# Design review: a minibinder against a CHRD domain-containing protein

The target is a CHRD domain-containing protein from Gemmatimonadota; the sequence may be one domain of it. The binder is a 93-residue minibinder whose contacts come mostly from helix 3, the long loop before it, and the short loop and helix that follow.

Target sequence: MTLSRRSARAAGTLLLLASASLTACDDETTAPAPERYVLALTGAAERPNAVVTNASGSAVLTVLGKDSIEYLMYVANGDSITASHIHAADANSSGPIMVFTFGGPVIGRVDGVFRYGYITRGGTFSGAFTFDSVLTRMRAGTAYLNVHSRKYAPGELRGQIVR

Starting binder sequence: MARERISKEEFKKMKGFPEYVKKRAEKRGEPNLVAFPDSSPPPPAGHKPKDAVDRLIELVEALIEYNEAAGFPPNKSLENFLDDLLEYRERIR

A model of the two together, with the target as the first chain:
Amino acid sequence: MTLSRRSARAAGTLLLLASASLTACDDETTAPAPERYVLALTGAAERPNAVVTNASGSAVLTVLGKDSIEYLMYVANGDSITASHIHAADANSSGPIMVFTFGGPVIGRVDGVFRYGYITRGGTFSGAFTFDSVLTRMRAGTAYLNVHSRKYAPGELRGQIVR
Amino acid sequence: MARERISKEEFKKMKGFPEYVKKRAEKRGEPNLVAFPDSSPPPPAGHKPKDAVDRLIELVEALIEYNEAAGFPPNKSLENFLDDLLEYRERIR
Repeated sequence: MTLSRRSARAAGTLLLLASASLTACDDETTAPAPERYVLALTGAAERPNAVVTNASGSAVLTVLGKDSIEYLMYVANGDSITASHIHAADANSSGPIMVFTFGGPVIGRVDGVFRYGYITRGGTFSGAFTFDSVLTRMRAGTAYLNVHSRKYAPGELRGQIVR
Repeated sequence: MARERISKEEFKKMKGFPEYVKKRAEKRGEPNLVAFPDSSPPPPAGHKPKDAVDRLIELVEALIEYNEAAGFPPNKSLENFLDDLLEYRERIR
């Protein structure tokens, strides 16, 4: 009864005809759904201390092939935004910058689309991070997106990148 | 949508959808898009500029849908951005 979907796949029993079923269920003949992450950006998600703010946001990131991540960021009631980044950490901590999604200059007000862009394999990454580092961490749930402001230099709005 | 259209001649001279949507937003007094680049980022290999517009429309629709489900109030700037992209897509046919 609590046999998870993981267990069902491991159950191999089935295989047989299940192999055929798995092939049919996978729909290998059509393009798979895009690898896409949609997330809220909130002050409550900031670590180590939550931020109380009237600002909020959301973002969508889509992996394109093996070489780029397309992103769109929305911010409501943003004030004096200084930067935005993808950082390396689990949901309970803060961590280093892996890559910039916005590096300035300061934006006084935002209430709508904030950024659209690409993170590409040939792009610039912080420290020893690479495109593959970013992608691996996004898939593992150990990356987060955040927005920095003058009032909240360590970050004002954060969302863990998970599906 | 009773917005002044960009002339056919001006449109032909534009570098792509980023310039179009920024011009439209500027006409509405929406400077929030100033961080948006003037030209499209280069598409991944095998993709056309039109495909970037189609993907971006999908992203904006996904954001609007997510925001509604998450209880965010409707955002006129985001809806206008979608309208401008849809209009741009029609004009590149």

The site lies mainly on target β-strands. Its greasy part includes V60, L64, L72 and V113, and the aromatic rings of Y74, Y116 and Y118 sit among these residues. Charge comes from R36, E70 and D111, while S56, S58 and T42 offer small polar surfaces. A binder therefore has to cover carbon-rich surface while satisfying scattered polar groups.

All structures and all changes in binding described here were computed, not measured. Each candidate was compared with the reference, meaning the best design so far, which at first was the starting binder.

## 1. Y66A

Y66 sits in helix 3 of the binder. In the reference its ring lay against V38, L39, A40 and S58 of the target, and its side chain formed a hydrogen bond with the backbone of A40. The mutation to alanine removed both the ring and the hydroxyl.

This candidate is predicted to improve binding, and it became the reference. A66 kept only a slight contact with V38. The lost contacts don't explain the gain; at most, they suggest that the tyrosine's bulk was not needed here.

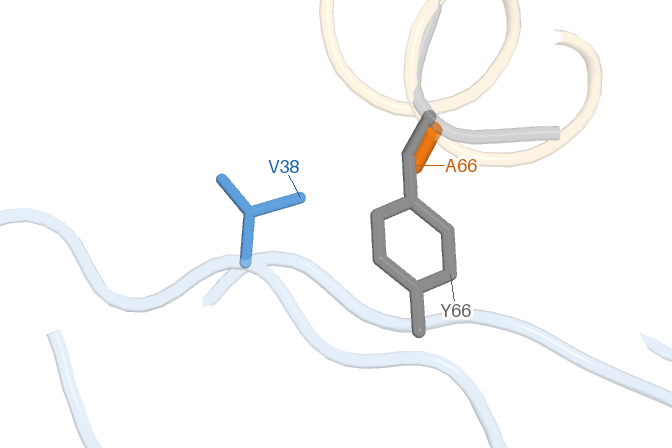
Close-up of Y66A, with the old side chain in gray, the new one in orange and target residue V38 in blue. Here and below, any dashes link polar atoms that lie close in one sampled model; the text follows the consensus of the predictions, so the two can differ.

## 2. L56F and N75W

Two mutations were made together. L56, in helix 3, touched L72 and Y116 of the target. N75, in the loop before helix 4, formed hydrogen bonds with Y74 and D111 and also lay against Y74.

The modelled interface deteriorated, so the reference stayed as it was. F56 kept both of L56's neighbors. W75 spread over G57, Y74 and A76 but lost the asparagine's hydrogen bonds, and a new one from S77 to Y74 did not make up the difference. The likely cost was trading a small polar side chain for a large, mostly nonpolar one beside polar groups, though this pair alone cannot separate the two mutations.

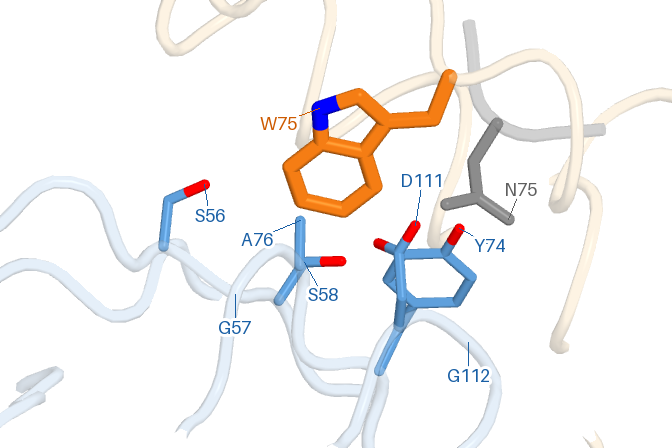
Close-up of N75W, with target residues S56, G57, S58, Y74, A76, D111 and G112.

## 3. L56F

Here L56F was tested alone, with N75 left in place. The leucine it replaced bridged L72 and Y116 on the target.

Predicted binding was about the same, and the reference did not change. F56 touched the same two residues. Around it, F17 lost Y116 and R55 lost its packing against L64 and E70, while L63 gained Y74, F72 gained T42 and S77 gained a hydrogen bond to the backbone of D111. The pocket probably accepts either side chain because both are large and hydrophobic. The result also makes N75W the likelier source of the previous candidate's loss.

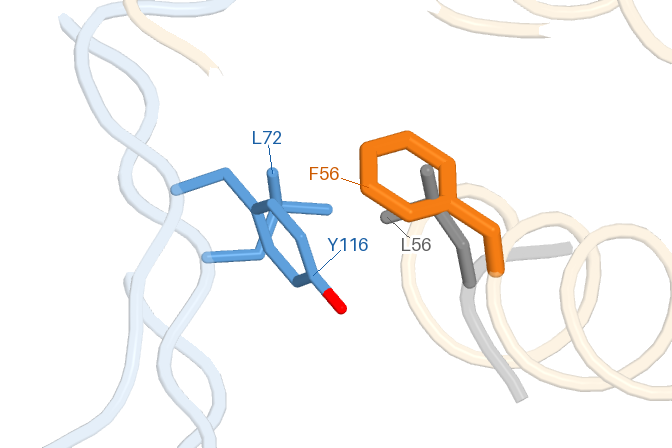
Close-up of L56F, with target residues L72 and Y116.

## 4. D83S

D83 is in helix 4 and had no steady contact with the target. The mutation replaced its negative charge with a small, neutral hydroxyl side chain.

No clear change in binding was predicted, and the reference was kept. S83 made no steady target contact either, which fits a position outside the working interface.

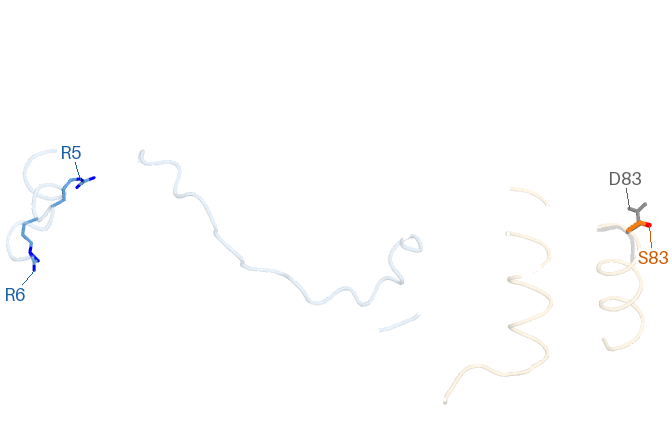
Close-up of D83S, with target residues R5 and R6.

## 5. N32H

N32 lies in the long loop before helix 3. It had rested on V110 in the starting design but had no steady target contact in the current reference. Histidine brought a larger, ring-shaped side chain to the same spot.

The candidate came out level with the reference, which therefore stayed. H32 only skimmed R109 and V113. Contacts this light probably add little, whatever the size of the side chain.

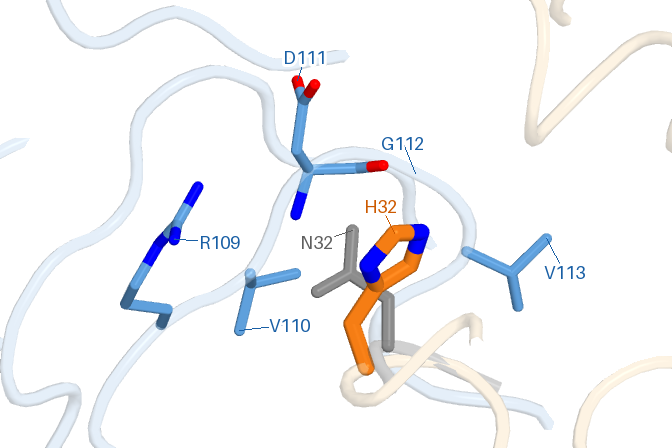
Close-up of N32H, with target residues R109, V110, D111, G112 and V113.

## 6. F72Q

F72 sits in the loop after helix 3, where its ring lay against S56 of the target. Glutamine replaced the ring with a flexible, polar chain.

This mutation is predicted to impair binding, and the reference was retained. Q72 made only light contact with S56, and V60 of the binder lost its contact with L72 of the target. The likely reason is the loss of a broad hydrophobic surface that an uncharged polar chain did not replace.

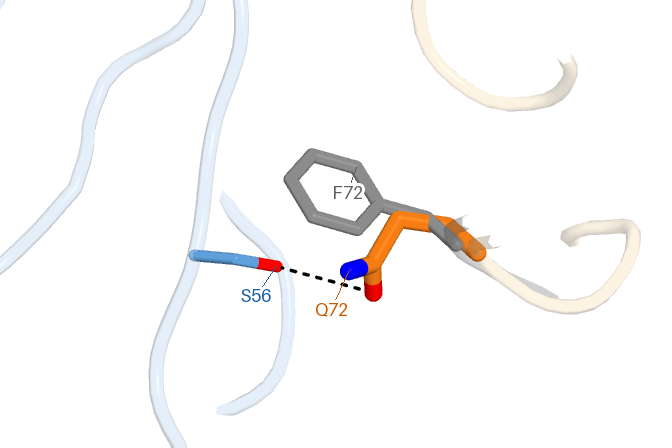
Close-up of F72Q, with target residue S56.

## 7. E61R

E61 is in helix 3 but had no steady contact with the target. Arginine reversed its charge and lengthened the side chain.

Predicted binding barely moved, so the reference stood. R61 found no steady target partner. With neither residue engaged, even a full charge reversal seems to have mattered little.

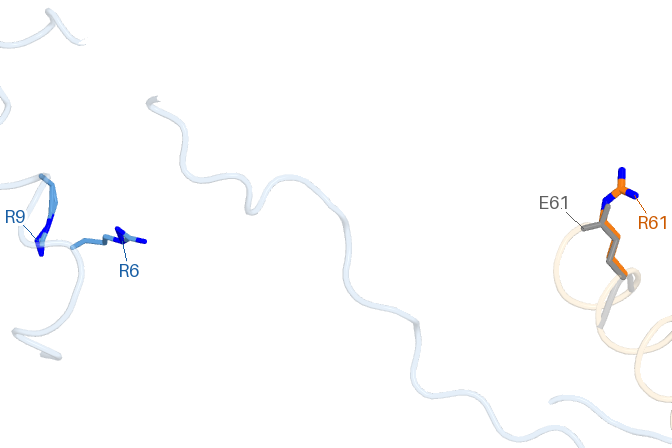
Close-up of E61R, with target residues R6 and R9.

## 8. S40F and L56M

This candidate combined a loop mutation with one in helix 3. S40 had no steady target contact. L56 was again the leucine against L72 and Y116, this time replaced by methionine.

The pair is predicted to improve binding, and both mutations were carried into the new reference. F40 settled against Y116, while M56 kept contact with L72 and Y116. Elsewhere, H47 gained L64, L63 gained Y74 and F72 gained T42; F17 lost Y116, and R55 lost its packing against L64 and E70. Added aromatic surface beside Y116 is a plausible contributor, but neither mutation was tested alone, so the credit remains shared.

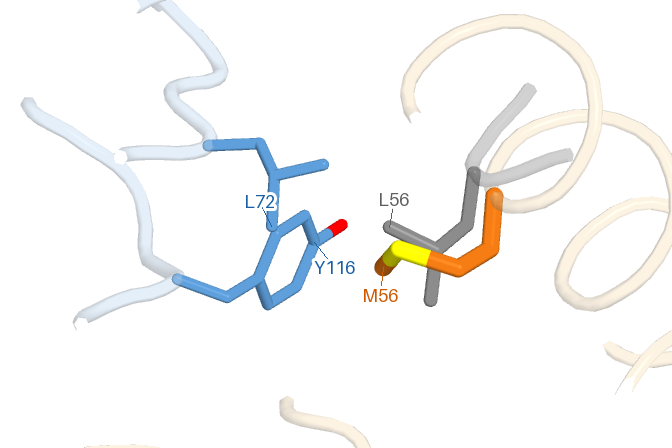
Close-up of L56M, with target residues L72 and Y116.

## 9. F72L

In the new reference, F72 touched A40, T42 and S56 of the target. Leucine kept the position hydrophobic but gave up the aromatic ring.

The modelled interface deteriorated sharply, and the reference was unchanged. L72 held on to S56 but lost A40 and T42. Hydrophobic character alone was evidently not enough in the model; the smaller side chain probably covers too little of this surface.

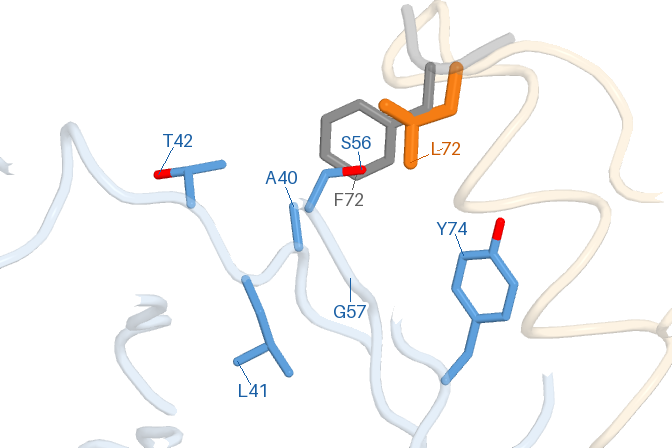
Close-up of F72L, with target residues A40, L41, T42, S56, G57 and Y74.

## 10. R55E

R55, in helix 3, formed a salt bridge with E70 of the target. Glutamate reversed the charge at that position.

Binding was predicted to be about the same, leaving the reference in place. E55 formed a salt bridge with R36 instead, although it also lay close to the like-charged E70. A62 gained contact with V60, and S77 lost its hydrogen bond to the backbone of D111. The target offers both charges nearby, so one attraction may have made up for the other.

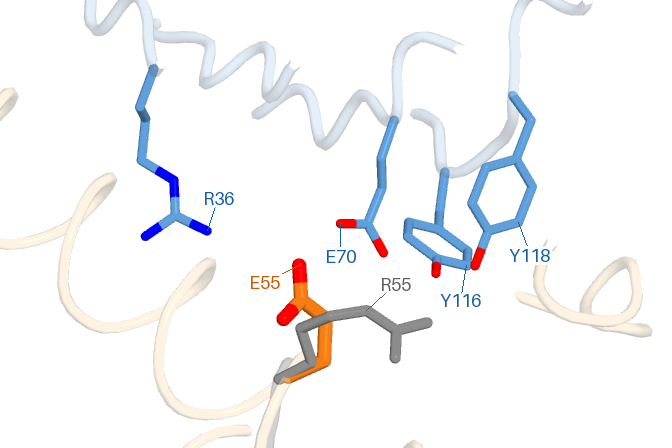
Close-up of R55E, with target residues R36, E70, Y116 and Y118.

## 11. E30D

E30 is in the long loop, two residues before N32, and had no steady target contact. Aspartate kept the negative charge on a shorter side chain.

This candidate is predicted to improve binding, and E30D was carried forward. D30 still did not touch the target. N32, however, now lay against G112, and its side chain formed hydrogen bonds with the backbone of D111 and V113. A35 lost F114, and S77 lost its hydrogen bond to the backbone of D111. The benefit may be indirect, through N32, but the contacts do not show how the shorter acid would bring this about.

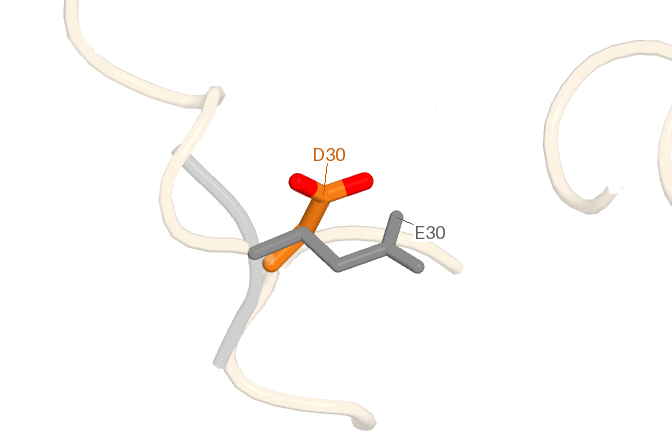
Close-up of E30D, where no target residue is close enough to be drawn.

## 12. N67D

N67, in helix 3, formed a hydrogen bond with S58 and lay against Y74 of the target. Aspartate is similar in size but carries a negative charge.

A large loss of binding was predicted, and the reference stayed. D67 kept only a faint contact with S58. N32 also lost its contact with G112 and its hydrogen bonds to the backbone of D111 and V113, while L59 gained V60. The neutral amide appears to suit this spot better than a charged acid.

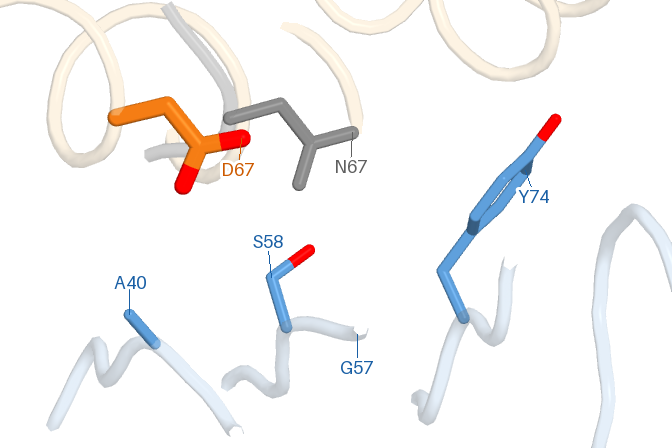
Close-up of N67D, with target residues A40, G57, S58 and Y74.

## 13. L86Y

L86 is in helix 4, with no steady target contact. Tyrosine made the side chain larger and added a hydroxyl.

The prediction showed no clear difference, so the reference was kept. Y86 did not engage the target. L33 gained V113 and F36 gained Y116, while A35 lost V110. These small exchanges brought no clear net benefit.

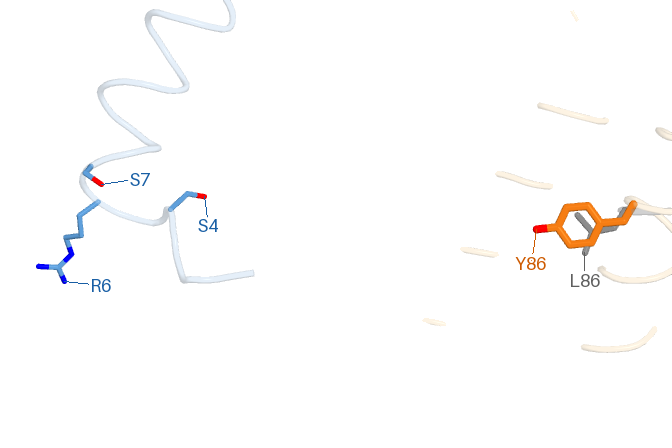
Close-up of L86Y, with target residues S4, R6 and S7.

## 14. P42L and L59I

P42, in the proline-rich loop, lightly touched Y118. L59, in helix 3, lay against E70 and L72. The first mutation removed a rigid proline, and the second exchanged one hydrophobic side chain for another of the same size but different shape.

Together they are predicted to impair binding severely, and the reference remained. L42 still grazed Y118, and I59 even added V60 to its contacts. R55 gained packing against L64 and E70, and N75 gained a hydrogen bond to the backbone of D111. Against that, P43 lost Y118, P44 lost T120 and H47 lost its hydrogen bond to D67. Those losses all lie in the loop, so a disturbed loop is a reasonable suspicion, but the pair cannot be separated.

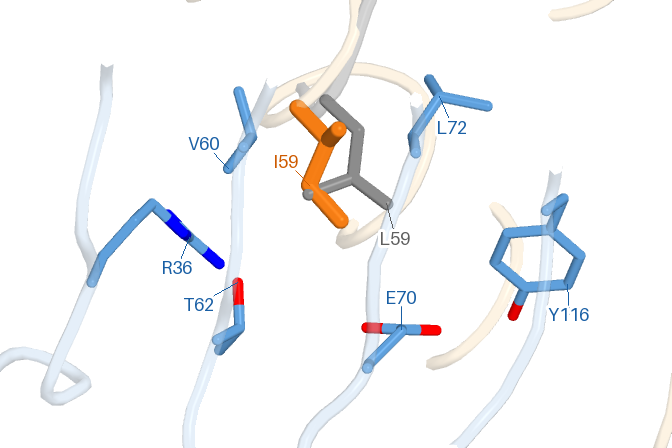
Close-up of L59I, with target residues R36, V60, T62, E70, L72 and Y116.

## 15. F72G and F81W

F72 again spanned A40, T42 and S56 in the reference, while F81, in helix 4, lay against V113. Glycine removed the first side chain entirely; tryptophan enlarged the second.

The modelled interface was far worse, and the reference did not change. G72 made no steady target contact, whereas W81 kept V113. The binder also shifted on the target, and N32 lost its contacts with D111, G112 and V113. Losing the ring at 72 probably hurt, but F81W was never tested alone and may have contributed.

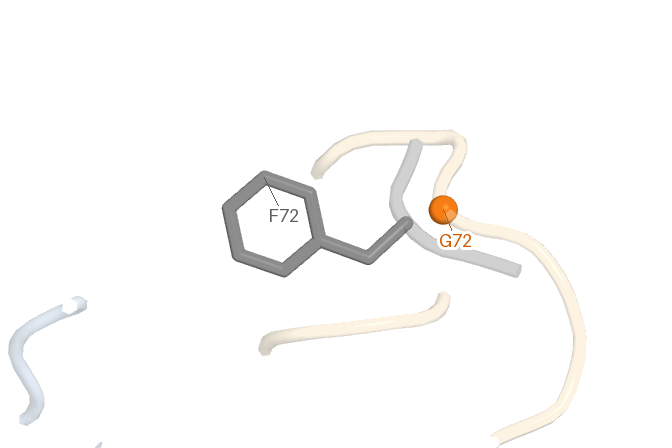
Close-up of F72G, where no target residue is close enough to be drawn.

## 16. P41T and E61I

P41, in the long loop, rested on Y116 and Y118. E61, in helix 3, had no steady target contact. The mutations put a small polar residue at the first position and a hydrophobic one at the second.

Binding is predicted to be impaired, so the reference was retained. T41 only brushed the two tyrosines, while I61 gained contact with R9. N32 lost its hydrogen bond to the backbone of V113, and A35 lost V110; F36 gained Y116, and L59 gained V60. Weaker nonpolar contact at 41 is a likely factor, though the pair does not prove it.

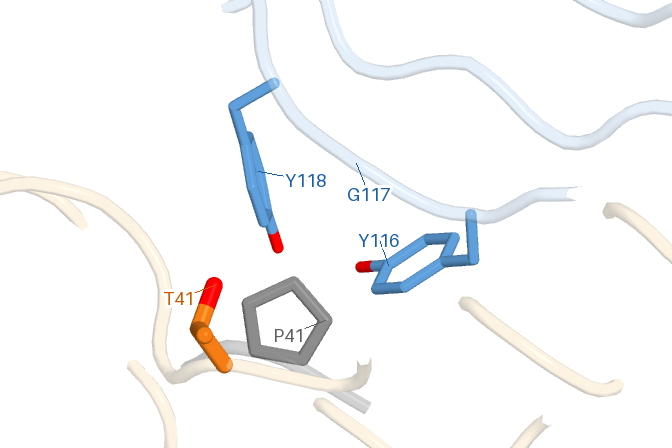
Close-up of P41T, with target residues Y116, G117 and Y118.

## 17. E61V

E61, still without a steady target contact in the reference, was changed alone to valine, a smaller hydrophobic residue than isoleucine.

Predicted binding was about level, and the reference stayed. V61 touched R9, and the binder shifted. F36 gained R115 and Y116, and E68 formed a salt bridge with R9, while A35 lost V110 and P43 lost Y118. The gains and losses may roughly cancel. Since a similar side chain at 61 was tolerated, P41T looks the likelier cause of the previous candidate's loss.

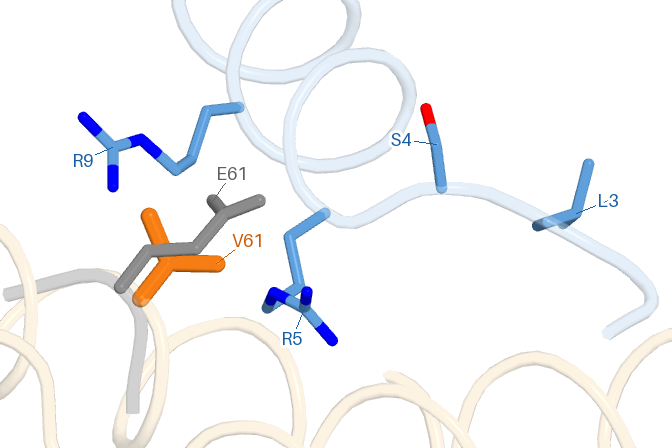
Close-up of E61V, with target residues L3, S4, R5 and R9.

## The best design

The best design carries Y66A, S40F, L56M and E30D, and is predicted to bind far better than the starting binder.

Final binder sequence: MARERISKEEFKKMKGFPEYVKKRAEKRGDPNLVAFPDSFPPPPAGHKPKDAVDRMIELVEALIEANEAAGFPPNKSLENFLDDLLEYRERIR

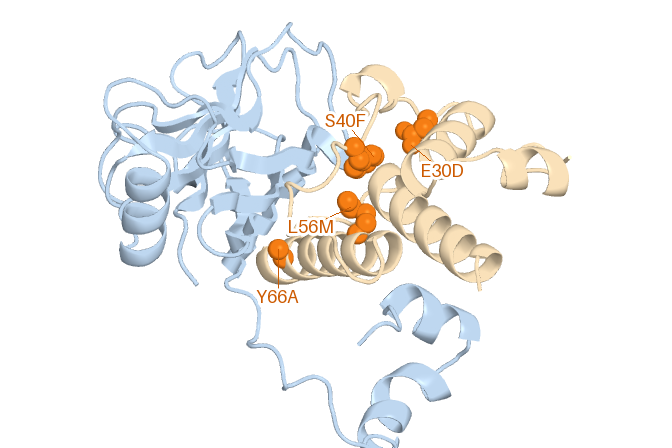
The whole final complex, with the target in pale blue, the binder in pale orange and the side chains that differ from the start as orange spheres.

## What this target wants from a binder

The predictions favor a broad hydrophobic surface, with neutral polar side chains at a few specific points. Position 72 gives the clearest lesson: keep phenylalanine against A40, T42 and S56. Glutamine and leucine each did worse alone, and glycine did worse in a pair.

In helix 3, position 56 should stay large and hydrophobic to cover L72 and Y116. Leucine and phenylalanine performed alike, and methionine belongs to the best design, though its own effect is unknown. Phenylalanine at 40 is a promising partner for Y116, with the same reservation. Proline at 41 appears worth keeping beside Y116 and Y118, and changes at 42 and 59 call for caution because their joint test went badly.

Asparagine is favored at 67, near S58 and Y74, and at 75, near Y74 and D111. Avoid a negative charge at 67 and a bulky tryptophan at 75. Asparagine at 32 is also worth preserving now that it reaches the backbone of D111 and V113; histidine was tested there only before those contacts formed. Aspartate at 30 accompanied that change without touching the target itself.

Position 55 tolerated either charge, with R36 and E70 both close by. Alanine at 66 was favored over tyrosine, a reminder that more contact does not always mean better predicted binding. Positions 61, 83 and 86 offered little leverage in the changes tested alone, so they are better suited to adjusting other properties than to seeking affinity.